Two phenylalanines sit side by side on this target, and a small binder has to decide what to do with them. The target is a DUF1798 family protein from Bacillaceae, and the binder is a 78-residue minibinder built from three helices. Everything you'll hear about structure or binding was calculated; nothing was measured at the bench.

The target sequence: MDKGGGAMEKELKALTKRLQQYNEQLLLIARRAREQNEEPDFFGDVKPMAEEVQAVAERWKDAASRWVRHARPKYVHERQIEAAADHMAKLCVEAFYPSVPERRIKQYSQAVAYTLALVKERLDDTSEAGKERF

The starting binder: NKLKKQAERMIKELKKELGEDDPEILEAVNRIEKKVDGLDDDDDDDDDEEKKILLKFLILALSKLYFLLRRRRRRRRR

The predicted pose of the binder on its target:
Amino acid sequence: MDKGGGAMEKELKALTKRLQQYNEQLLLIARRAREQNEEPDFFGDVKPMAEEVQAVAERWKDAASRWVRHARPKYVHERQIEAAADHMAKLCVEAFYPSVPERRIKQYSQAVAYTLALVKERLDDTSEAGKERF
Amino acid sequence: NKLKKQAERMIKELKKELGEDDPEILEAVNRIEKKVDGLDDDDDDDDDEEKKILLKFLILALSKLYFLLRRRRRRRRR
């Protein structure tokens, strides 16, 4: 009863959790930026955060897309994975800039959160099934 | 003034990273540079707030281009 990809699913779980944490951080960044109404320091603040988030989002996209093709999880599709990664890539830059409406940031964040939660739920299902399939 | 200097620094870094690799991004950067250069601090109008708004928009655009460039550079190194 070998589904294969146990290491892949473990990595995908970790990346999914990491993106959930970034998504929450970016909402806080967005709120603070608009409360202070100050232009961010691109090189000191925006660039380091966005480089980190985008690297994780790309790794997540690759791992999640492969997992979707292989495991065919219920209600999770490659288009949703691509959209969530794209939203994160935009969100991690735009959150810093008060000229971007906070409503746009919240909408992107909610869409990402939905997809990440669904991926996590499906991973927990397959992880439980994998262990019980002995 | 500070916004203009940040935009200028971002343009310089973008051009440094671009080299000769992506003419579409370079064209976009050059268009933004022209707009930044055209925003003169010693204008005698009361449009300083309009200049700040434009500069903030241009800085946002440069931030987006910077991260678009990094994705395209990965592809070009193949």

The aromatic pair is target F42 and F43. Around it lie target Y97, a greasy patch at A89 and V93, and a scatter of acids: E39, E51, E58, D86 and E94. The starting binder met this surface with helices 1 and 3. On helix 1, R9, M10 and E13 lay against F43, and M10 also touched F42. On helix 3, F67 covered the middle of the site, while K64, R70 and R71 formed salt bridges with E94, E51 and E58. Each round changed a few binder residues in the best design so far.

### Round 1: L60I and K64F

Flag on L60I with K64F: possible affinity loss, by prediction. Both substitutions were on helix 3. Binder L60 had touched target Y97 and V100; I60 kept only Y97. K64 had paired with target E94, whereas F64 lay against K90, V93 and E94. My inference is that losing the positive charge opposite E94 hurt, though the round can't separate the two changes. The starting design stayed the best so far.

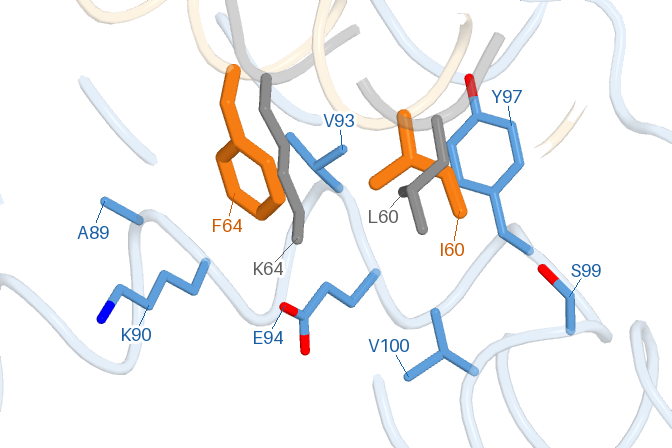
Close-up of L60I and K64F, with the old side chains in gray, the new ones in orange and target residues, including V93, E94, Y97 and V100, in blue. Each close-up shows one of several predicted models, with close polar atoms joined by dashes; the description keeps to bonds found in a majority of the models.

### Round 2: L60W and F67W

Following L60W and F67W, predicted binding to the target was greatly reduced. On helix 3, W60 still reached target Y97 and V100. F67 had spanned F42, K47, A50, E51, Q54 and V93; W67 lost F42 and K47. Perhaps tryptophan was too bulky for the middle of the site, but the two substitutions came together. Neither was kept.

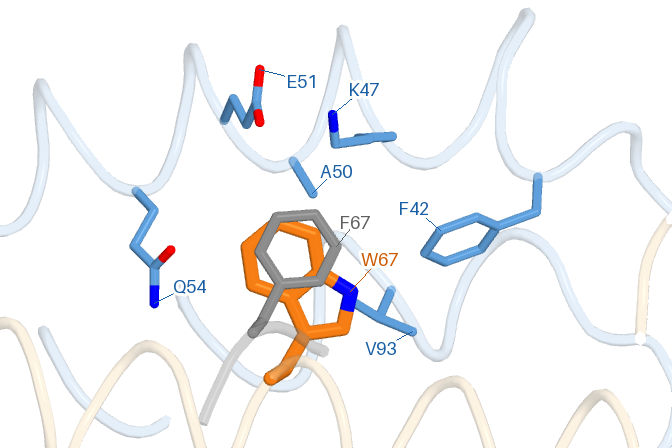
Close-up of F67W with target residues F42, K47, A50, E51, Q54 and V93.

### Round 3: Q6R and R9Q

Here is the call for Q6R with R9Q: predicted binding is down. These were helix 1 substitutions. The side chain of Q6 had hydrogen-bonded to the backbone of target P40 and F42; R6 made only marginal contact with E39 and P40. Q9 stayed against F43, as R9 had. The lost hydrogen bonds are a likely reason, as an inference. The best design so far was unchanged.

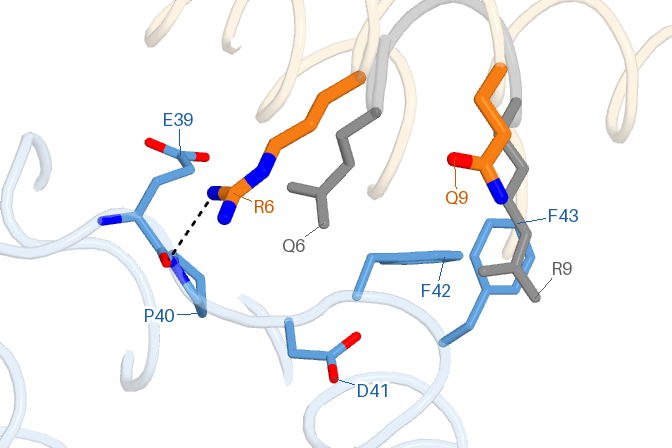
Close-up of Q6R and R9Q with target residues E39, P40, D41, F42 and F43.

### Round 4: K56I, S63G and K64L

The binder bearing K56I, S63G and K64L was predicted to engage the target far less tightly than the best design so far. All three sat on helix 3. Before, K56 lay near target E39, S63 touched F42 and hydrogen-bonded to Y97, and K64 paired with E94. After, the model could not place the binder with confidence, so there were no new contacts to trust and no way to assign blame. All three were dropped.

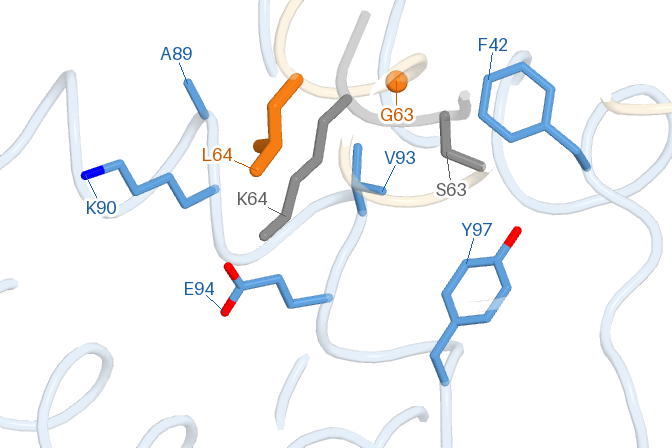
Close-up of S63G and K64L with target residues including F42, V93, E94 and Y97.

### Round 5: K56F and I59V

Flag on K56F with I59V: possible affinity loss, and a large one by prediction. At the start of helix 3's contact stretch, F56 kept target E39 and added S99, while V59 stayed on Y97 as I59 had. Binder Q6 even gained contact with F42. The contacts don't explain the fall. The best design so far still stood.

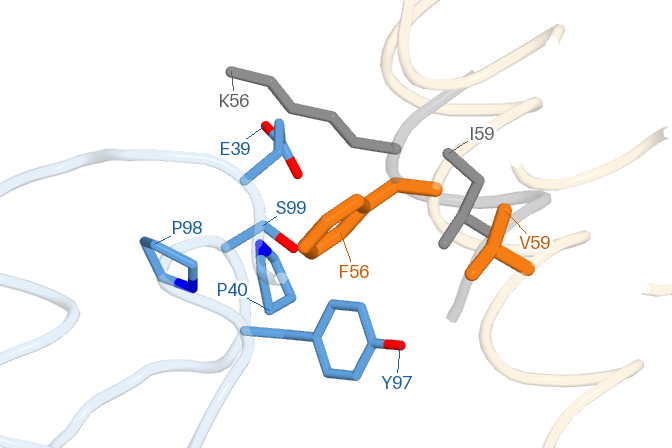
Close-up of K56F and I59V with target residues E39, P40, Y97, P98 and S99.

### Round 6: R70H and R74H

Following R70H and R74H, predicted binding to the target was enhanced. Both lie toward the far end of helix 3. R70 had held target E51 in a salt bridge; H70 gave that up for a light touch on Q54. Position 74 had no lasting contact before or after, and binder Y66 lost its hydrogen bond to K47. On contacts alone you'd not have expected a gain, and they don't explain it. Both histidines were carried forward.

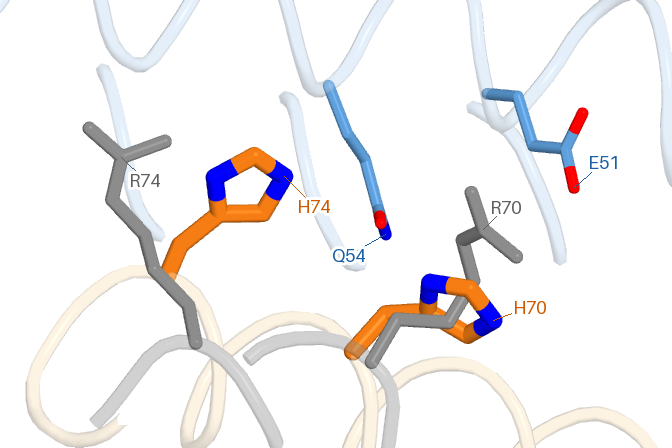
Close-up of R70H and R74H with target residues E51 and Q54.

### Round 7: E17K and F67V

Here is the call for E17K with F67V: predicted binding is up. On helix 1, position 17 touched nothing on the target either way. On helix 3, V67 kept target Q54 and V93, gained A89, and let go of F42, K47, A50 and E51. Nearby, binder Y66 now touched and hydrogen-bonded to E51, and E13 formed a salt bridge with K47. The inference is that a smaller nonpolar side chain fitted the middle better. Both substitutions joined the best design so far.

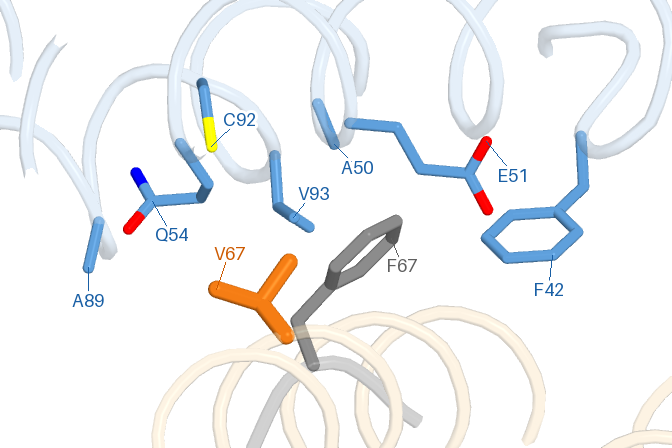
Close-up of F67V with target residues including F42, E51, Q54, A89 and V93.

### Round 8: V67Q and H74N

The binder bearing V67Q and H74N was predicted to engage the target less tightly than the best design so far. Q67 hydrogen-bonded to target Q54 and to the backbone of A89, and still touched V93. H74 had been resting on E58; N74 only brushed Q54. The salt bridge from binder E13 to K47 also went. I'd infer that a polar side chain suited the greasy surface at A89 and V93 poorly, despite its new hydrogen bonds. V67 and H74 stayed.

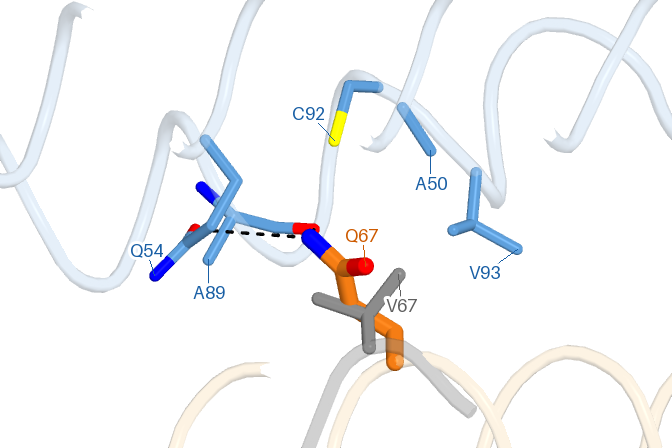
Close-up of V67Q with target residues A50, Q54, A89, C92 and V93.

### Round 9: E33Q, S63A and H70L

Flag on E33Q, S63A and H70L: possible affinity gain, by prediction. Position 33, on helix 2, faced no target residue. On helix 3, A63 gave up the hydrogen bond S63 had made to target Y97, but kept touching Y97 and F42 and added V93. L70 held E51 and added Q54. Binder H74 gained a hydrogen bond to D62, while E13 lost its salt bridge with K47. A small nonpolar residue at 63 plausibly suits those neighbors, though the round doesn't isolate it. All three were carried forward.

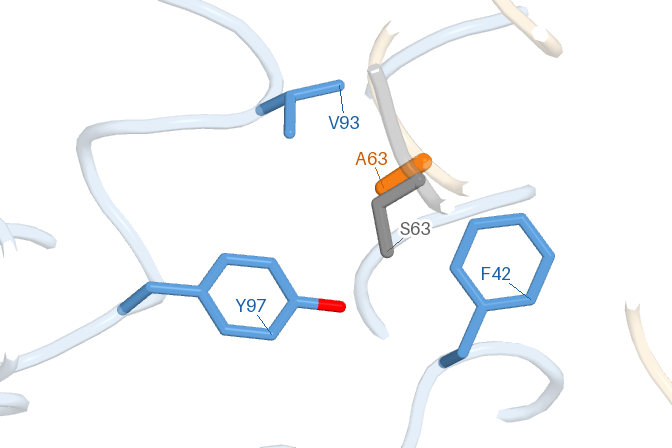
Close-up of S63A with target residues F42, V93 and Y97.

### Round 10: D21E and K51Y

Following D21E and K51Y, predicted binding to the target was essentially unaltered. D21 is in a loop and K51 on helix 3, and neither position touched the target before or after. That fits a flat result. The best design so far kept D21 and K51.

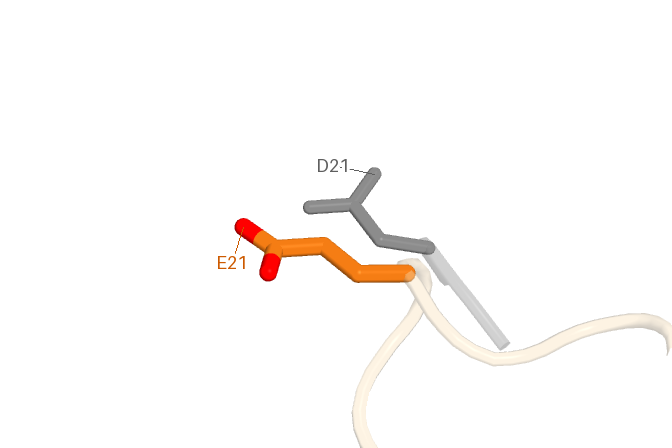
Close-up of D21E, where no target residue is close enough to be drawn.

### Round 11: D22E, D48N and I53S

Here is the call for D22E, D48N and I53S: predicted binding is about flat. One loop position and two on helix 3 changed, all of them away from the target throughout. With no contact to alter, little movement is unsurprising. None was adopted.

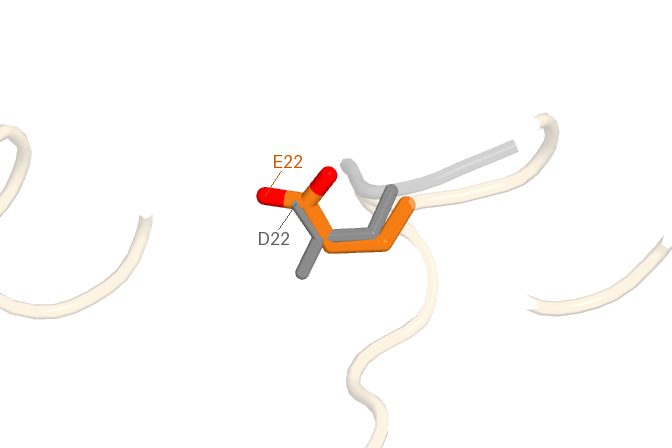
Close-up of D22E, where no target residue is close enough to be drawn.

### Round 12: E13D and A63F

The binder bearing E13D and A63F was predicted to engage the target far less tightly than the best design so far. D13, on helix 1, lost target F43 and kept only a faint contact with K47. F63 held F42, V93 and Y97 and reached V46 and A50 besides. Yet binder Q6 lost its hydrogen bond to the backbone of F42, and Y66 lost F42. More contact at 63 didn't help; perhaps phenylalanine was too large there. E13 and A63 remained.

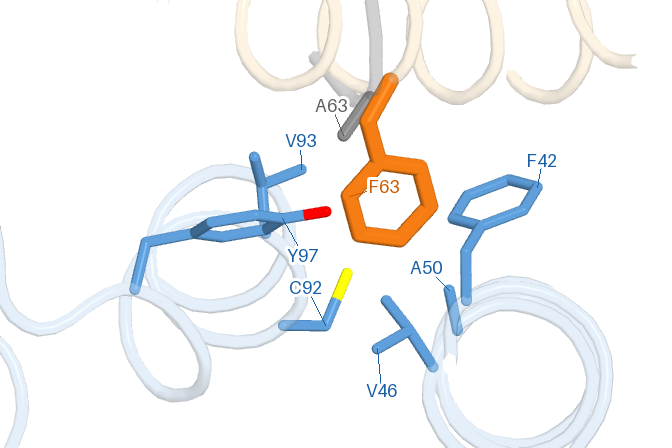
Close-up of A63F with target residues including F42, V46, A50, V93 and Y97.

### Round 13: A28K and K51Y

Flag on A28K with K51Y: possible no-op for affinity, by prediction. Position 28 is on helix 2 and 51 on helix 3, and both were clear of the target before and after. Again, the absence of contact fits the result. The best design so far was unchanged.

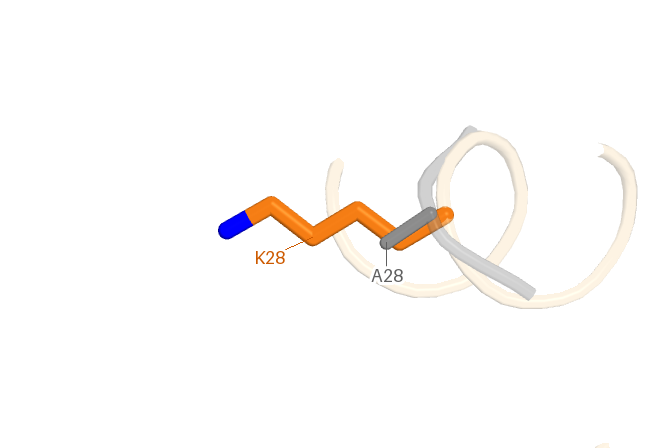
Close-up of A28K, where no target residue is close enough to be drawn.

### Round 14: R9K and R71Y

Following R9K and R71Y, predicted binding to the target was reduced. K9 stayed against target F43, as R9 had. R71, on helix 3, had formed salt bridges with E58 and D86 and touched A89; Y71 kept only a hydrogen bond to D86. Losing a positive charge between two acids is the likely cost, as an inference. Neither substitution was kept.

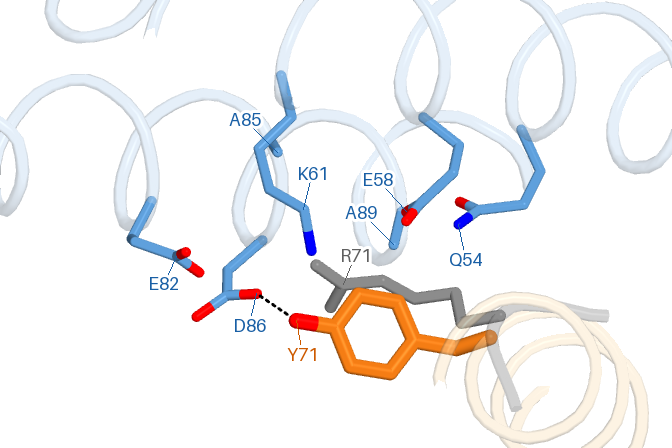
Close-up of R71Y with target residues including E58, K61, D86 and A89.

### Round 15: L60Y and A63L

Here is the call for L60Y with A63L: predicted binding is far down. Y60 swapped target Y97 for V100, while L63 touched the same F42, V93 and Y97 that A63 had. Elsewhere on helix 3, binder I59 lost Y97 and K64 lost its salt bridge with E94. Extra bulk may have disturbed these neighbors, but which substitution did so is unknown. L60 and A63 stayed.

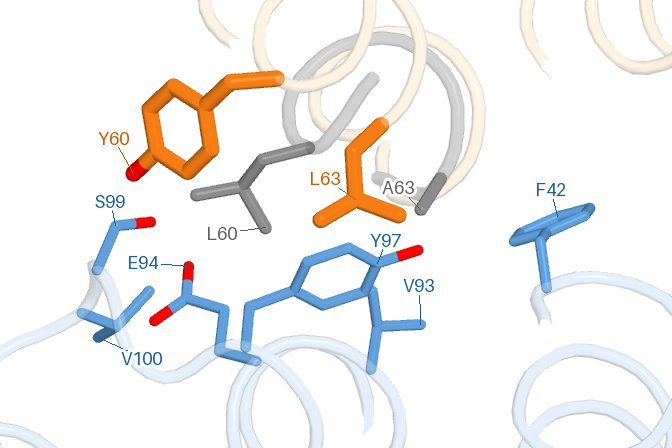
Close-up of L60Y and A63L with target residues including F42, V93, E94, Y97 and V100.

### Round 16: E13Q, A63G and R71M

The binder bearing E13Q, A63G and R71M was predicted to engage the target less tightly than the best design so far. Q13 kept target F43 and added K47. G63 had only slight contact with F42 and V93. M71 still touched E58 and A89 but lost both salt bridges, with E58 and D86. The missing charge at 71 is a reasonable inference for part of the loss. None of the three was adopted.

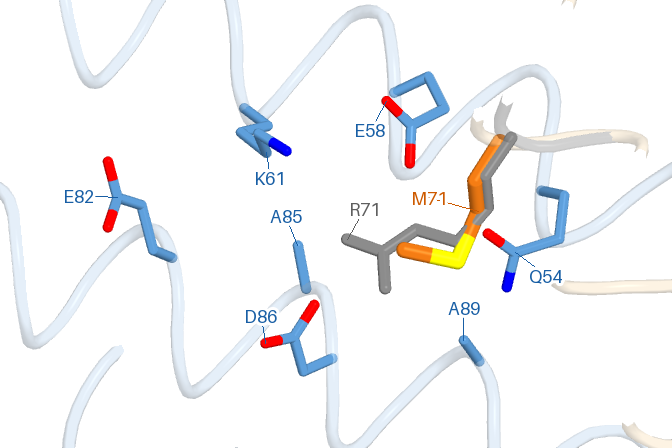
Close-up of R71M with target residues including E58, K61, D86 and A89.

### The design that came through

The overall best was the design from round 9, predicted to bind far better than the start. It carries E17K, E33Q, S63A, F67V, R70L and R74H.

The final binder: NKLKKQAERMIKELKKKLGEDDPEILEAVNRIQKKVDGLDDDDDDDDDEEKKILLKFLILALAKLYVLLLRRRHRRRR

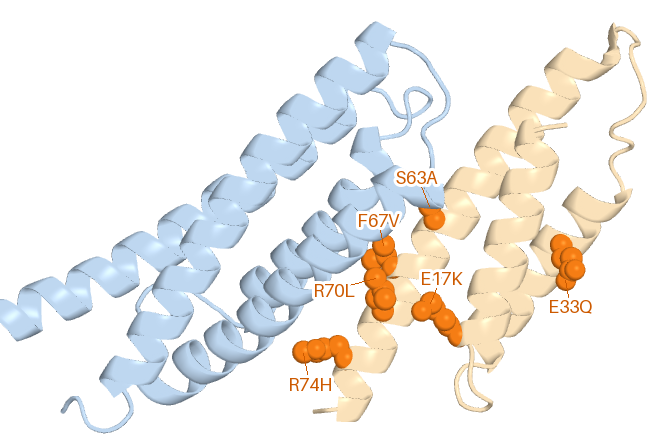
The whole final complex, with the target in pale blue, the binder in pale orange and the side chains that differ from the start as orange spheres.

### What this target wants from a binder

The predictions favor small, nonpolar side chains at the middle of helix 3. At 63, alanine came through, while glycine, leucine and phenylalanine all appeared in losing rounds. At 67, valine did better than phenylalanine, and tryptophan and glutamine fared badly. Every one of those tests had company, so these are leanings.

Around that center, the predictions favor positive charge facing the target's acids: K64 toward E94, and R71 toward E58 and D86. Both replacements tried at each position came in losing rounds. Charge isn't wanted everywhere, though: at 70, arginine gave way to histidine and then leucine, each in a round that gained.

On helix 1, the predictions favor keeping Q6, for its hydrogen bond to the F42 backbone, and R9 and E13 beside F43. L60 is also best left alone, since isoleucine, tryptophan and tyrosine all came in losing rounds. L3, M10 and Y66 touch the target but were never varied, so their contribution is untested.

What to avoid, then, is bulk at 63 and 67, lost charge at 64 and 71, and counting contacts as if more were always better. Positions far from the target, such as 21, 22, 28, 48, 51 and 53, offered little predicted gain in the substitutions tried.